Designing a minibinder for a YkgJ family protein

The target is a YkgJ family cysteine cluster protein from Thermoprotei, or possibly one domain of it.

Target sequence: MRYFTWKRDYCTKCGKCCLETEMILLRSDIERIKSLGYDESFFVREIYGYKVLKNANGHCVFYNPLTKKCRIYPARPIGCRLYPIIYDEERGVTVDSYCPLANTVTKDELRRASRIIDKIVDELSRS

Starting binder sequence: MSIREARRLYRRLIDAAIAAGNRREAQRLYEEFVRLARERGASAGQVSQSFWIFWEAIRRMPQ

Here is the predicted structure of the unmutated complex.
């Protein structure tokens, strides 16, 4: 899904959200990345029953800090594709001001992402 | 101390409290980190990304 077209141009020069990230991975995320040829042990960490994107040397295992590029950008986990729109336990669906592009998120983008995030949160809560 | 450094410290302390079965201490540490982070201007993502998992884990602990 091409949710934030402008995000691709900026994000290949930024990478803030790839530094020490603990992005939750859905089964579909894991299967998609495995289909590229990666073993789960390379990119999945389990924390209290949740599958989480692994870091190495302070950044996501797929992020190259020299080039500032993600090796799997077109196949990124859904959470990475929706960022800076996130789920907060207290506020629900919200925009993360840590991202320099947070101010560019429109009401329509937030509404569309909310439907996706609600399904994700519901799925994660059943476990 | 930066928000990132605080997150790493509290992660270790909460992990230890959970491993010890000390729900009350785990909960106290969780709440302390959230308060500290907000005082330092942490964004929703800086708090939530670290802590939704811990919040769920603590809630599942026996009393």
């Amino acid at each position: 899904m091409r949710y934030f077209t402008w995000k691709r141009d900026y994000c290949t020069k930024c990478g803030k959200c790839c530094l020490e990230t603990e992005m939750i991975l859905l089964r579909s995320d894991i299967e998609r990345i495995k289909s590229l040829g990666y073993d789960e042990s390379f990119f999945v960490r389990e924390i209290y029953g949740y599958k989480v994107l692994k870091n190495a040397n302070g950044h996501c295992v797929f992020y190259n800090p020299l080039t500032k590029k993600c090796r799997i950008y077109p196949a990124r986990p859904i959470g990475c594709r929706l960022y800076p729109i996130i789920y907060d336990e207290e506020r629900g669906v919200t925009v993360d001001s840590y991202c320099p592009l947070a101010n560019t998120v429109t009401k329509d983008e937030l509404r569309r992402a909310s439907r996706i995030i609600d399904k994700i949160v519901d799925e994660l809560s059943r476990s | 101390m930066s928000i990132r450094e605080a997150r790493r410290l509290y992660r270790r302390l909460i992990d230890a409290a959970i491993a010890a079965g000390n729900r009350r201490e785990a909960q106290r540490l969780y709440e302390e980190f959230v308060r500290l982070a907000r005082e330092r201007g942490a964004s929703a993502g800086q708090v939530s990304q670290s802590f939704w998992i811990f919040w769920e884990a603590i809630r599942r602990m026996p009393q």

Every structure and every effect on binding described here is computed, and none is measured.

Trial 1. The substitution Q46D, in the binder's third helix, comes out ahead of the starting design in the prediction. Gln46 rests against the target's Tyr98, whereas the shorter, negatively charged Asp46 has no lasting partner. Binder Ser48 newly touches target Asp88, which may reflect a small adjustment of the helix, but the contacts do not clearly explain the gain. This design becomes the template, the best so far, on which further substitutions are made.

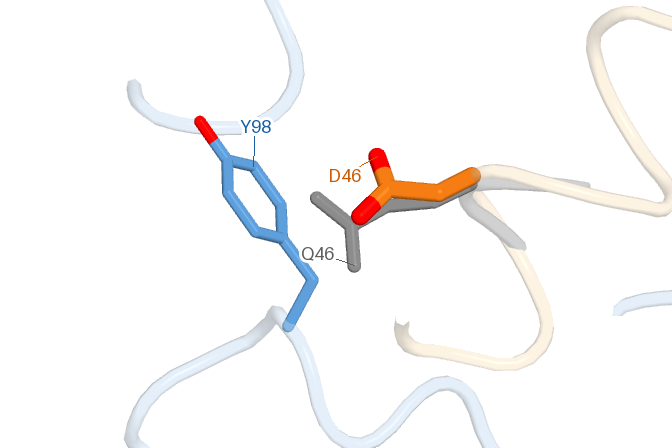
Q46D beside target Tyr98, with the old side chain in gray, the new one in orange and target residues in blue. Here and below, any dashes link polar atoms that lie close in one sampled model; the text counts only contacts that most of the models share.

Trial 2. R4A, in the first helix, falls far behind the template in the prediction. Arg4 hydrogen-bonds to the backbone of target Leu19 and lies against target Tyr98. With alanine, the binder has no reliably modelled placement, so new contacts cannot be read. A methyl group has neither arginine's reach nor its hydrogen-bond donors, and their loss probably removes an anchor. Arg4 stays.

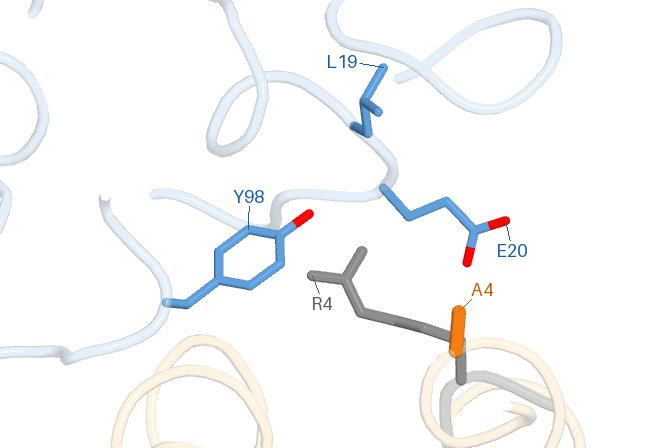
R4A with target Leu19, Glu20 and Tyr98.

Trial 3. I53V, in the third helix, is predicted to finish about level with the template. Valine touches the same target residues as isoleucine: Ile24, Ile47, Tyr48 and Tyr50. Both side chains are branched and nonpolar, and this hydrophobic patch apparently tolerates one carbon fewer. The template keeps Ile53.

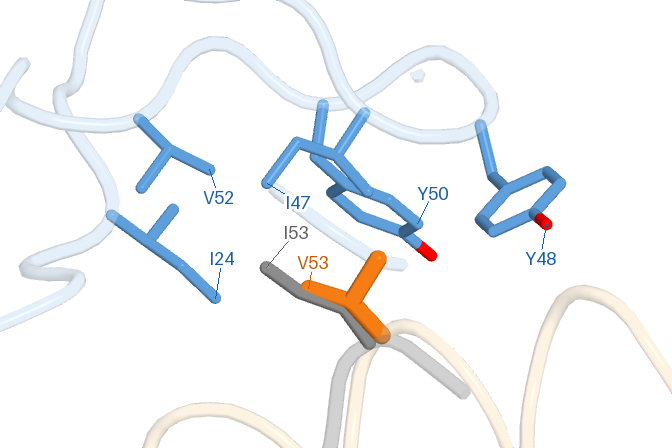
I53V among target Ile24, Ile47, Tyr48, Tyr50 and Val52.

Trial 4. With G45D, early in the third helix, the design comes out behind in the prediction. The backbone of Gly45 hydrogen-bonds to target Asp96, while the variant's position on the target is too uncertain to describe. Aspartate plausibly adds bulk where the backbone needs to come close, along with a negative charge beside an acidic residue. Glycine is retained.

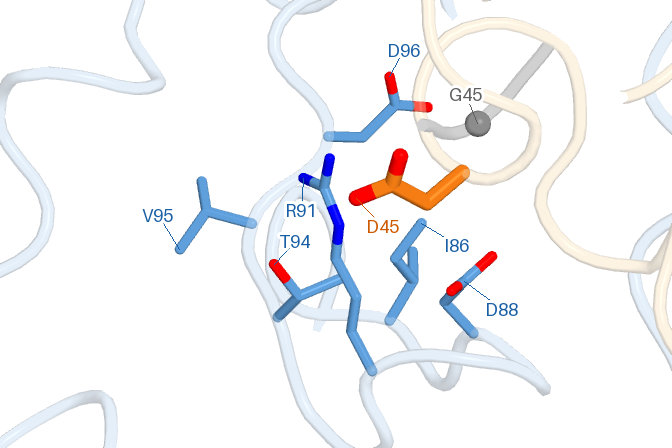
G45D near target Ile86, Asp88, Arg91, Thr94, Val95 and Asp96.

Trial 5. F54Y, in the third helix, moves ahead of the template in the prediction. Both rings lie against target Tyr48, and elsewhere binder Gln49 loses its hydrogen bond to target Thr21. Tyrosine preserves the aromatic contact and adds a hydroxyl, but no new bond appears to account for the gain. Tyr54 joins the template.

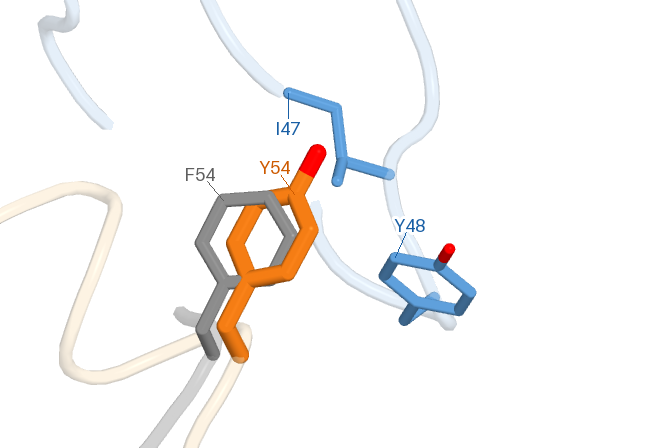
F54Y next to target Ile47 and Tyr48.

Trial 6. Y54T, at the same position, trails in the prediction. Threonine still reaches target Tyr48, but binder Ile53 no longer does. Binder Trp52 trades target Tyr50 for Tyr87, and the salt bridge from binder Arg7 to target Glu20 disappears. A small side chain probably cannot replace the broad face of a ring, allowing its neighbors to slip. Tyr54 remains.

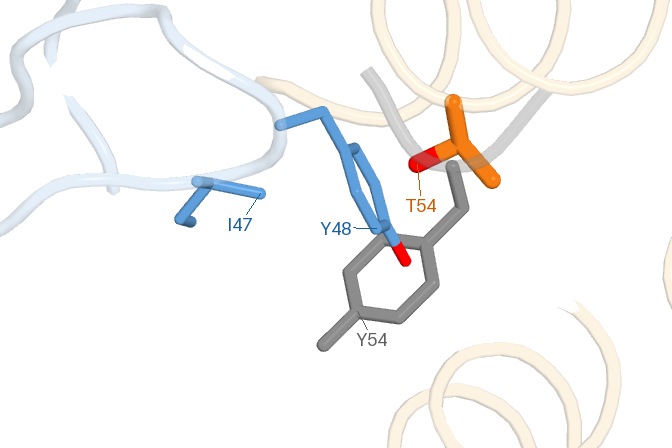
Y54T next to target Ile47 and Tyr48.

Trial 7. For W52H, in the third helix, the prediction is roughly a tie. Trp52 nestles against target Ile24, Tyr50, Glu89 and Leu124. The smaller, more polar histidine gives up that packing and hydrogen-bonds to Glu89 instead. The new bond may offset the lost surface, which suggests that tryptophan's full bulk is dispensable. The template is unchanged.

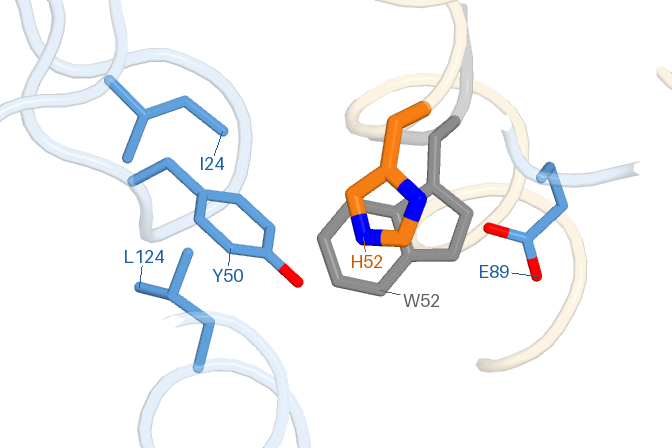
W52H with target Ile24, Tyr50, Glu89 and Leu124.

Trial 8. R4W, in the first helix, comes out behind in the prediction. Tryptophan keeps the contact with target Tyr98 but loses arginine's hydrogen bond to the Leu19 backbone and its salt bridge to Glu20. The whole binder shifts: its Ser43 and Gly45 now bond to target Asp88 instead of Asp96, and Ser43 leaves Tyr98 for Arg91. Taken with the alanine variant, this suggests that position 4 needs arginine's polar, charged tip as well as its size. Arg4 is kept.

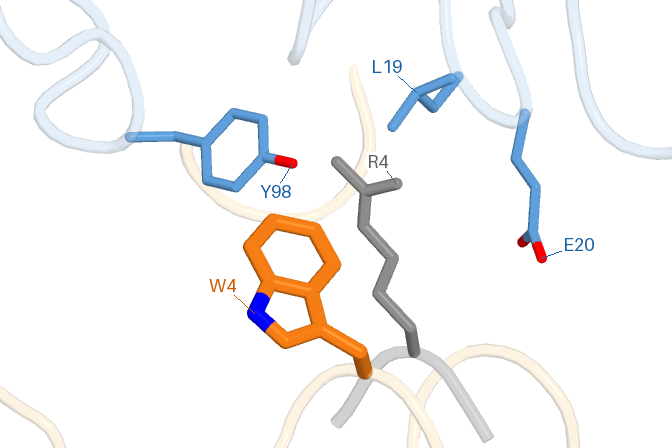
R4W with target Leu19, Glu20 and Tyr98.

Trial 9. The prediction puts W52F, in the third helix, ahead. Phenylalanine retains tryptophan's contacts with target Ile24, Tyr50 and Leu124, and touches Ser125 in place of Glu89. The gain comes even though binder Arg7 loses its salt bridge to target Glu20 and binder Ser48 its hydrogen bond to target Asp88. A compact, nonpolar ring seems to fit this largely hydrophobic site better than either bulky tryptophan or polar histidine. Phe52 is carried forward.

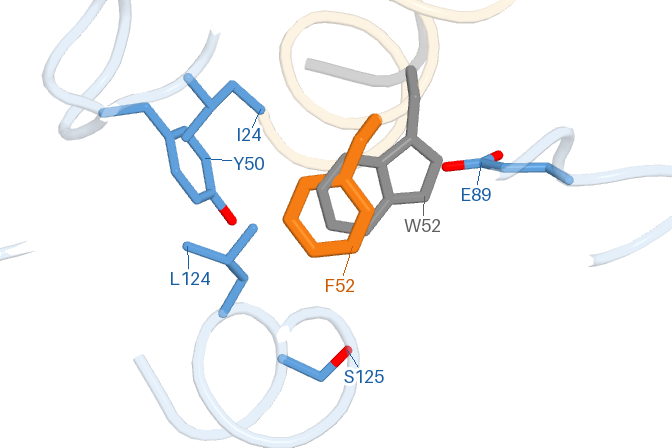
W52F with target Ile24, Tyr50, Glu89, Leu124 and Ser125.

Trial 10. S50T, in the third helix, makes little difference in the prediction. Serine and threonine each offer a hydroxyl that hydrogen-bonds to target Glu22, and the extra methyl group appears to be tolerated without adding anything. The binder keeps Ser50.

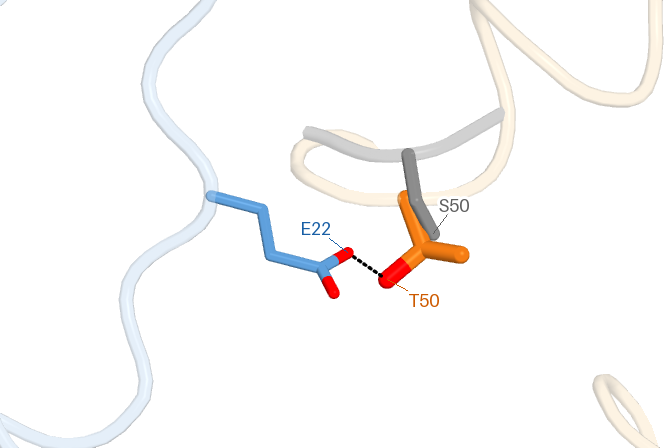
S50T beside target Glu22.

Trial 11. A44L, at the start of the third helix, lands behind the template in the prediction. Ala44 only grazes target Ile86, Arg91, Thr94 and Asp96, and leucine instead brushes Asp88 and Glu89. Binder Arg11 and Phe52 gain contacts with target Glu22 and Glu89 respectively, but binder Ser43 loses its hydrogen bond to target Asp96. The larger, oily side chain may displace this end of the helix without finding a nonpolar partner. Ala44 stays.

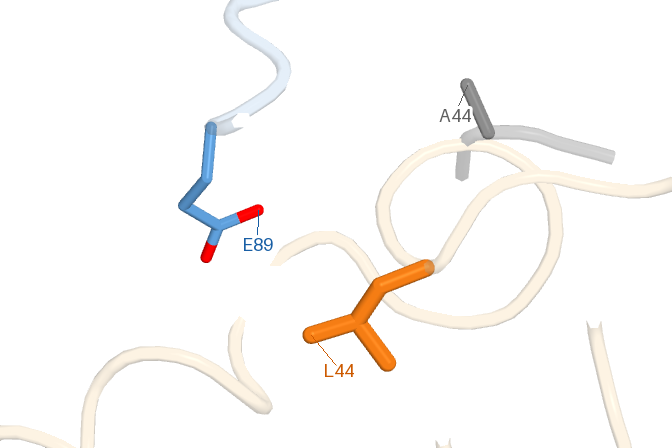
A44L near target Glu89, with the old binder superimposed on the new pose.

Trial 12. With R8L, in the first helix, the design drops behind in the prediction. Arg8 forms a salt bridge with target Glu20, while leucine makes no persistent contact, and neighboring Arg7 loses its hydrogen bond to the Glu20 backbone. Farther off, binder Phe52 touches target Glu89, and binder Arg38 pairs with target Asp88 but also nears the positively charged Arg91. The lost charge pair at Glu20 is the likeliest cost. The template keeps Arg8.

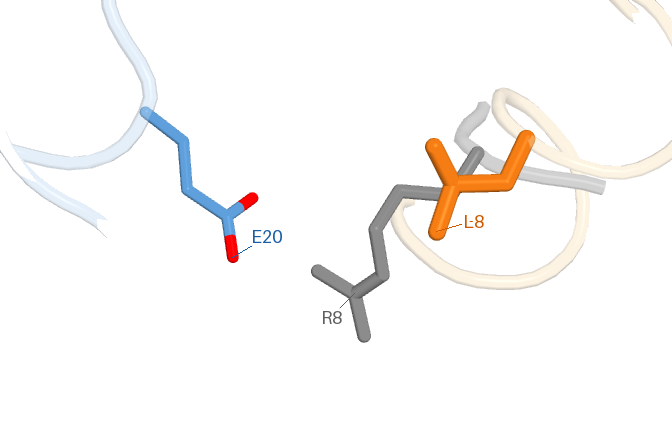
R8L beside target Glu20.

Trial 13. I18K, in the first helix, comes out behind in the prediction. Lysine, like isoleucine, lies against target Tyr48. Binder Arg7 exchanges its hydrogen bond to the target's Glu20 backbone for a salt bridge to Glu22, and binder Ser48 bonds to target Asp88. A flexible, charged chain is probably a poorer cover for an aromatic ring than a branched hydrocarbon. Ile18 is retained.

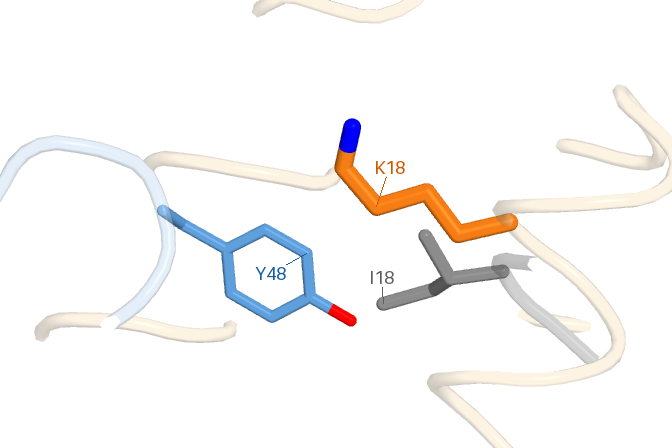
I18K beside target Tyr48.

Trial 14. Y54Q, in the third helix, is predicted to fall behind. Glutamine only skims target Tyr48, against which the tyrosine ring sits. Binder Arg4 gains a hydrogen bond to target Tyr98 and binder Arg7 a salt bridge to target Glu20, while binder Arg38 approaches the like charge of target Arg91. Since phenylalanine and tyrosine both serve here, and both threonine and glutamine trail tyrosine, an aromatic ring appears to be what matters. Tyr54 stays.

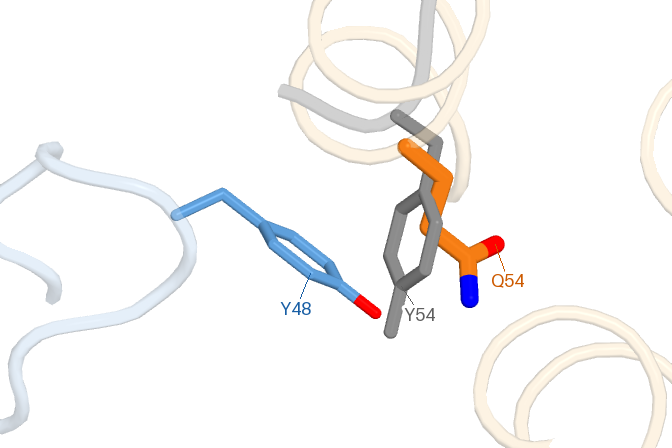
Y54Q beside target Tyr48.

Trial 15. I14M in the first helix and W55R in the third, made together, come out ahead in the prediction. Neither isoleucine nor methionine at position 14 holds a contact with the target. Arg55 lies along target Glu89, as Trp55 does, and adds a salt bridge to it. Binder Arg7 also loses its hydrogen bond to the target's Glu20 backbone, but now forms salt bridges with Glu20 and Glu22. Better charge pairing is a plausible explanation, though neither substitution is tested alone and so neither can take the credit. Both enter the template.

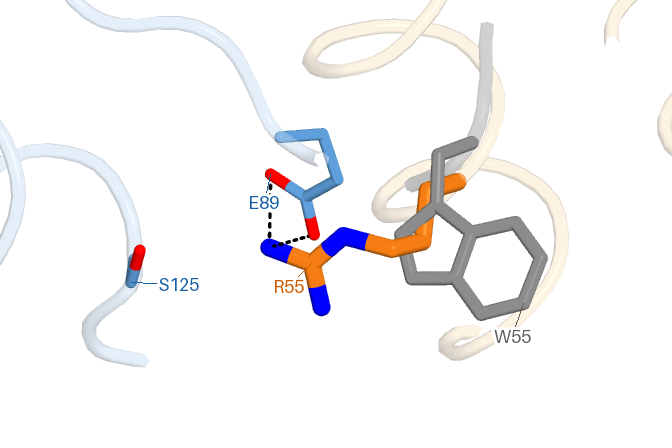
W55R with target Glu89 and Ser125.

Trial 16. F51L, in the third helix, runs about even with the template in the prediction. Phe51 rests against target Glu89, which leucine hardly reaches, and binder Gln49 gains a hydrogen bond to the backbone of target Ile24. Either the ring contributes little beside this acidic residue or the new bond compensates. Phe51 remains.

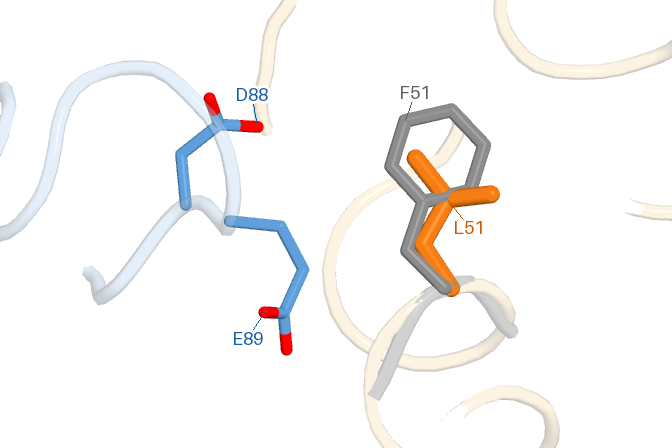
F51L near target Asp88 and Glu89.

Trial 17. E56M, in the third helix, pulls ahead in the prediction. Glu56 lies against target Tyr50, and methionine keeps that contact while also reaching Ser125. Binder Arg7 regains its hydrogen bond to the backbone of target Glu20, and the backbone of binder Ser50 bonds to target Glu22. A flexible, nonpolar chain probably suits the tyrosine ring better than a carboxylate, which is costly to shield from water. Met56 is kept.

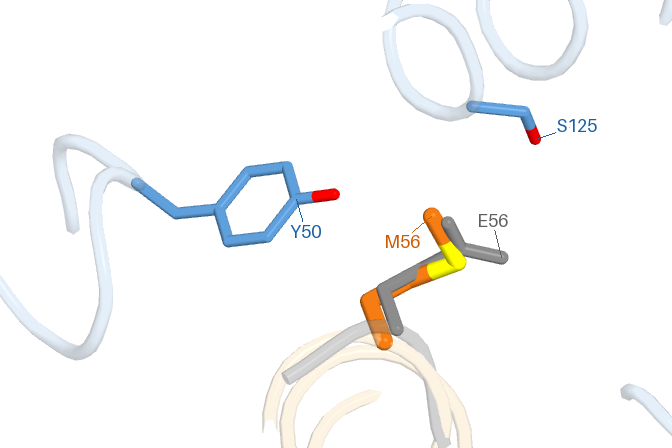
E56M with target Tyr50 and Ser125.

The best design overall carries I14M, Q46D, W52F, F54Y, W55R and E56M. It comes out far ahead of the starting binder in the prediction, and its interface is modelled with confidence.

Final binder sequence: MSIREARRLYRRLMDAAIAAGNRREAQRLYEEFVRLARERGASAGDVSQSFFIYRMAIRRMPQ

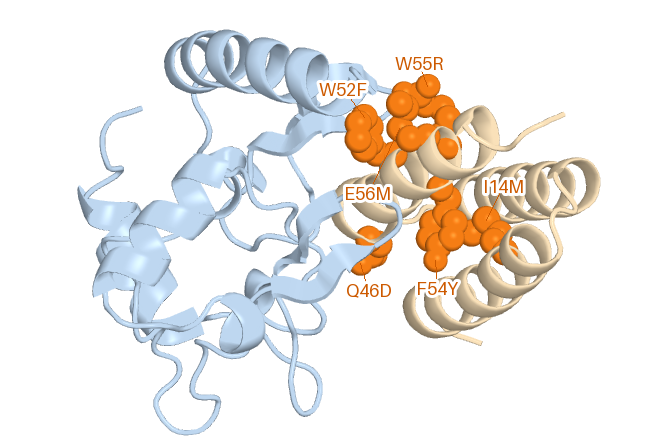
The final complex, with the target in pale blue, the binder in pale orange and the side chains that differ from the start as orange spheres.

For this target, the predictions favor a nonpolar core covering its Ile24, Tyr48, Tyr50 and Leu124. On the binder, that means a compact aromatic ring at 52, a branched hydrophobic residue at 53, methionine at 56, and tyrosine at 54 with isoleucine at 18 against the target's Tyr48.

Around that core, they favor positive charge facing the target's acidic residues. Binder Arg4, Arg7, Arg8 and Arg11 engage the target loop holding Leu19, Glu20 and Glu22, where a hydroxyl at binder position 50 also bonds to Glu22. Binder Arg38 and Arg55 pair with target Glu90 and Glu89, although the separate value of those pairs is untested. Small residues at binder positions 44 and 45 appear to let Ser43 and the Gly45 backbone reach target Asp96.

The changes the predictions discourage are removing arginine from binder position 4 or 8, adding bulk at 44 or an acidic side chain at 45, placing a charge at 18, and replacing the ring at 54 with a smaller polar group.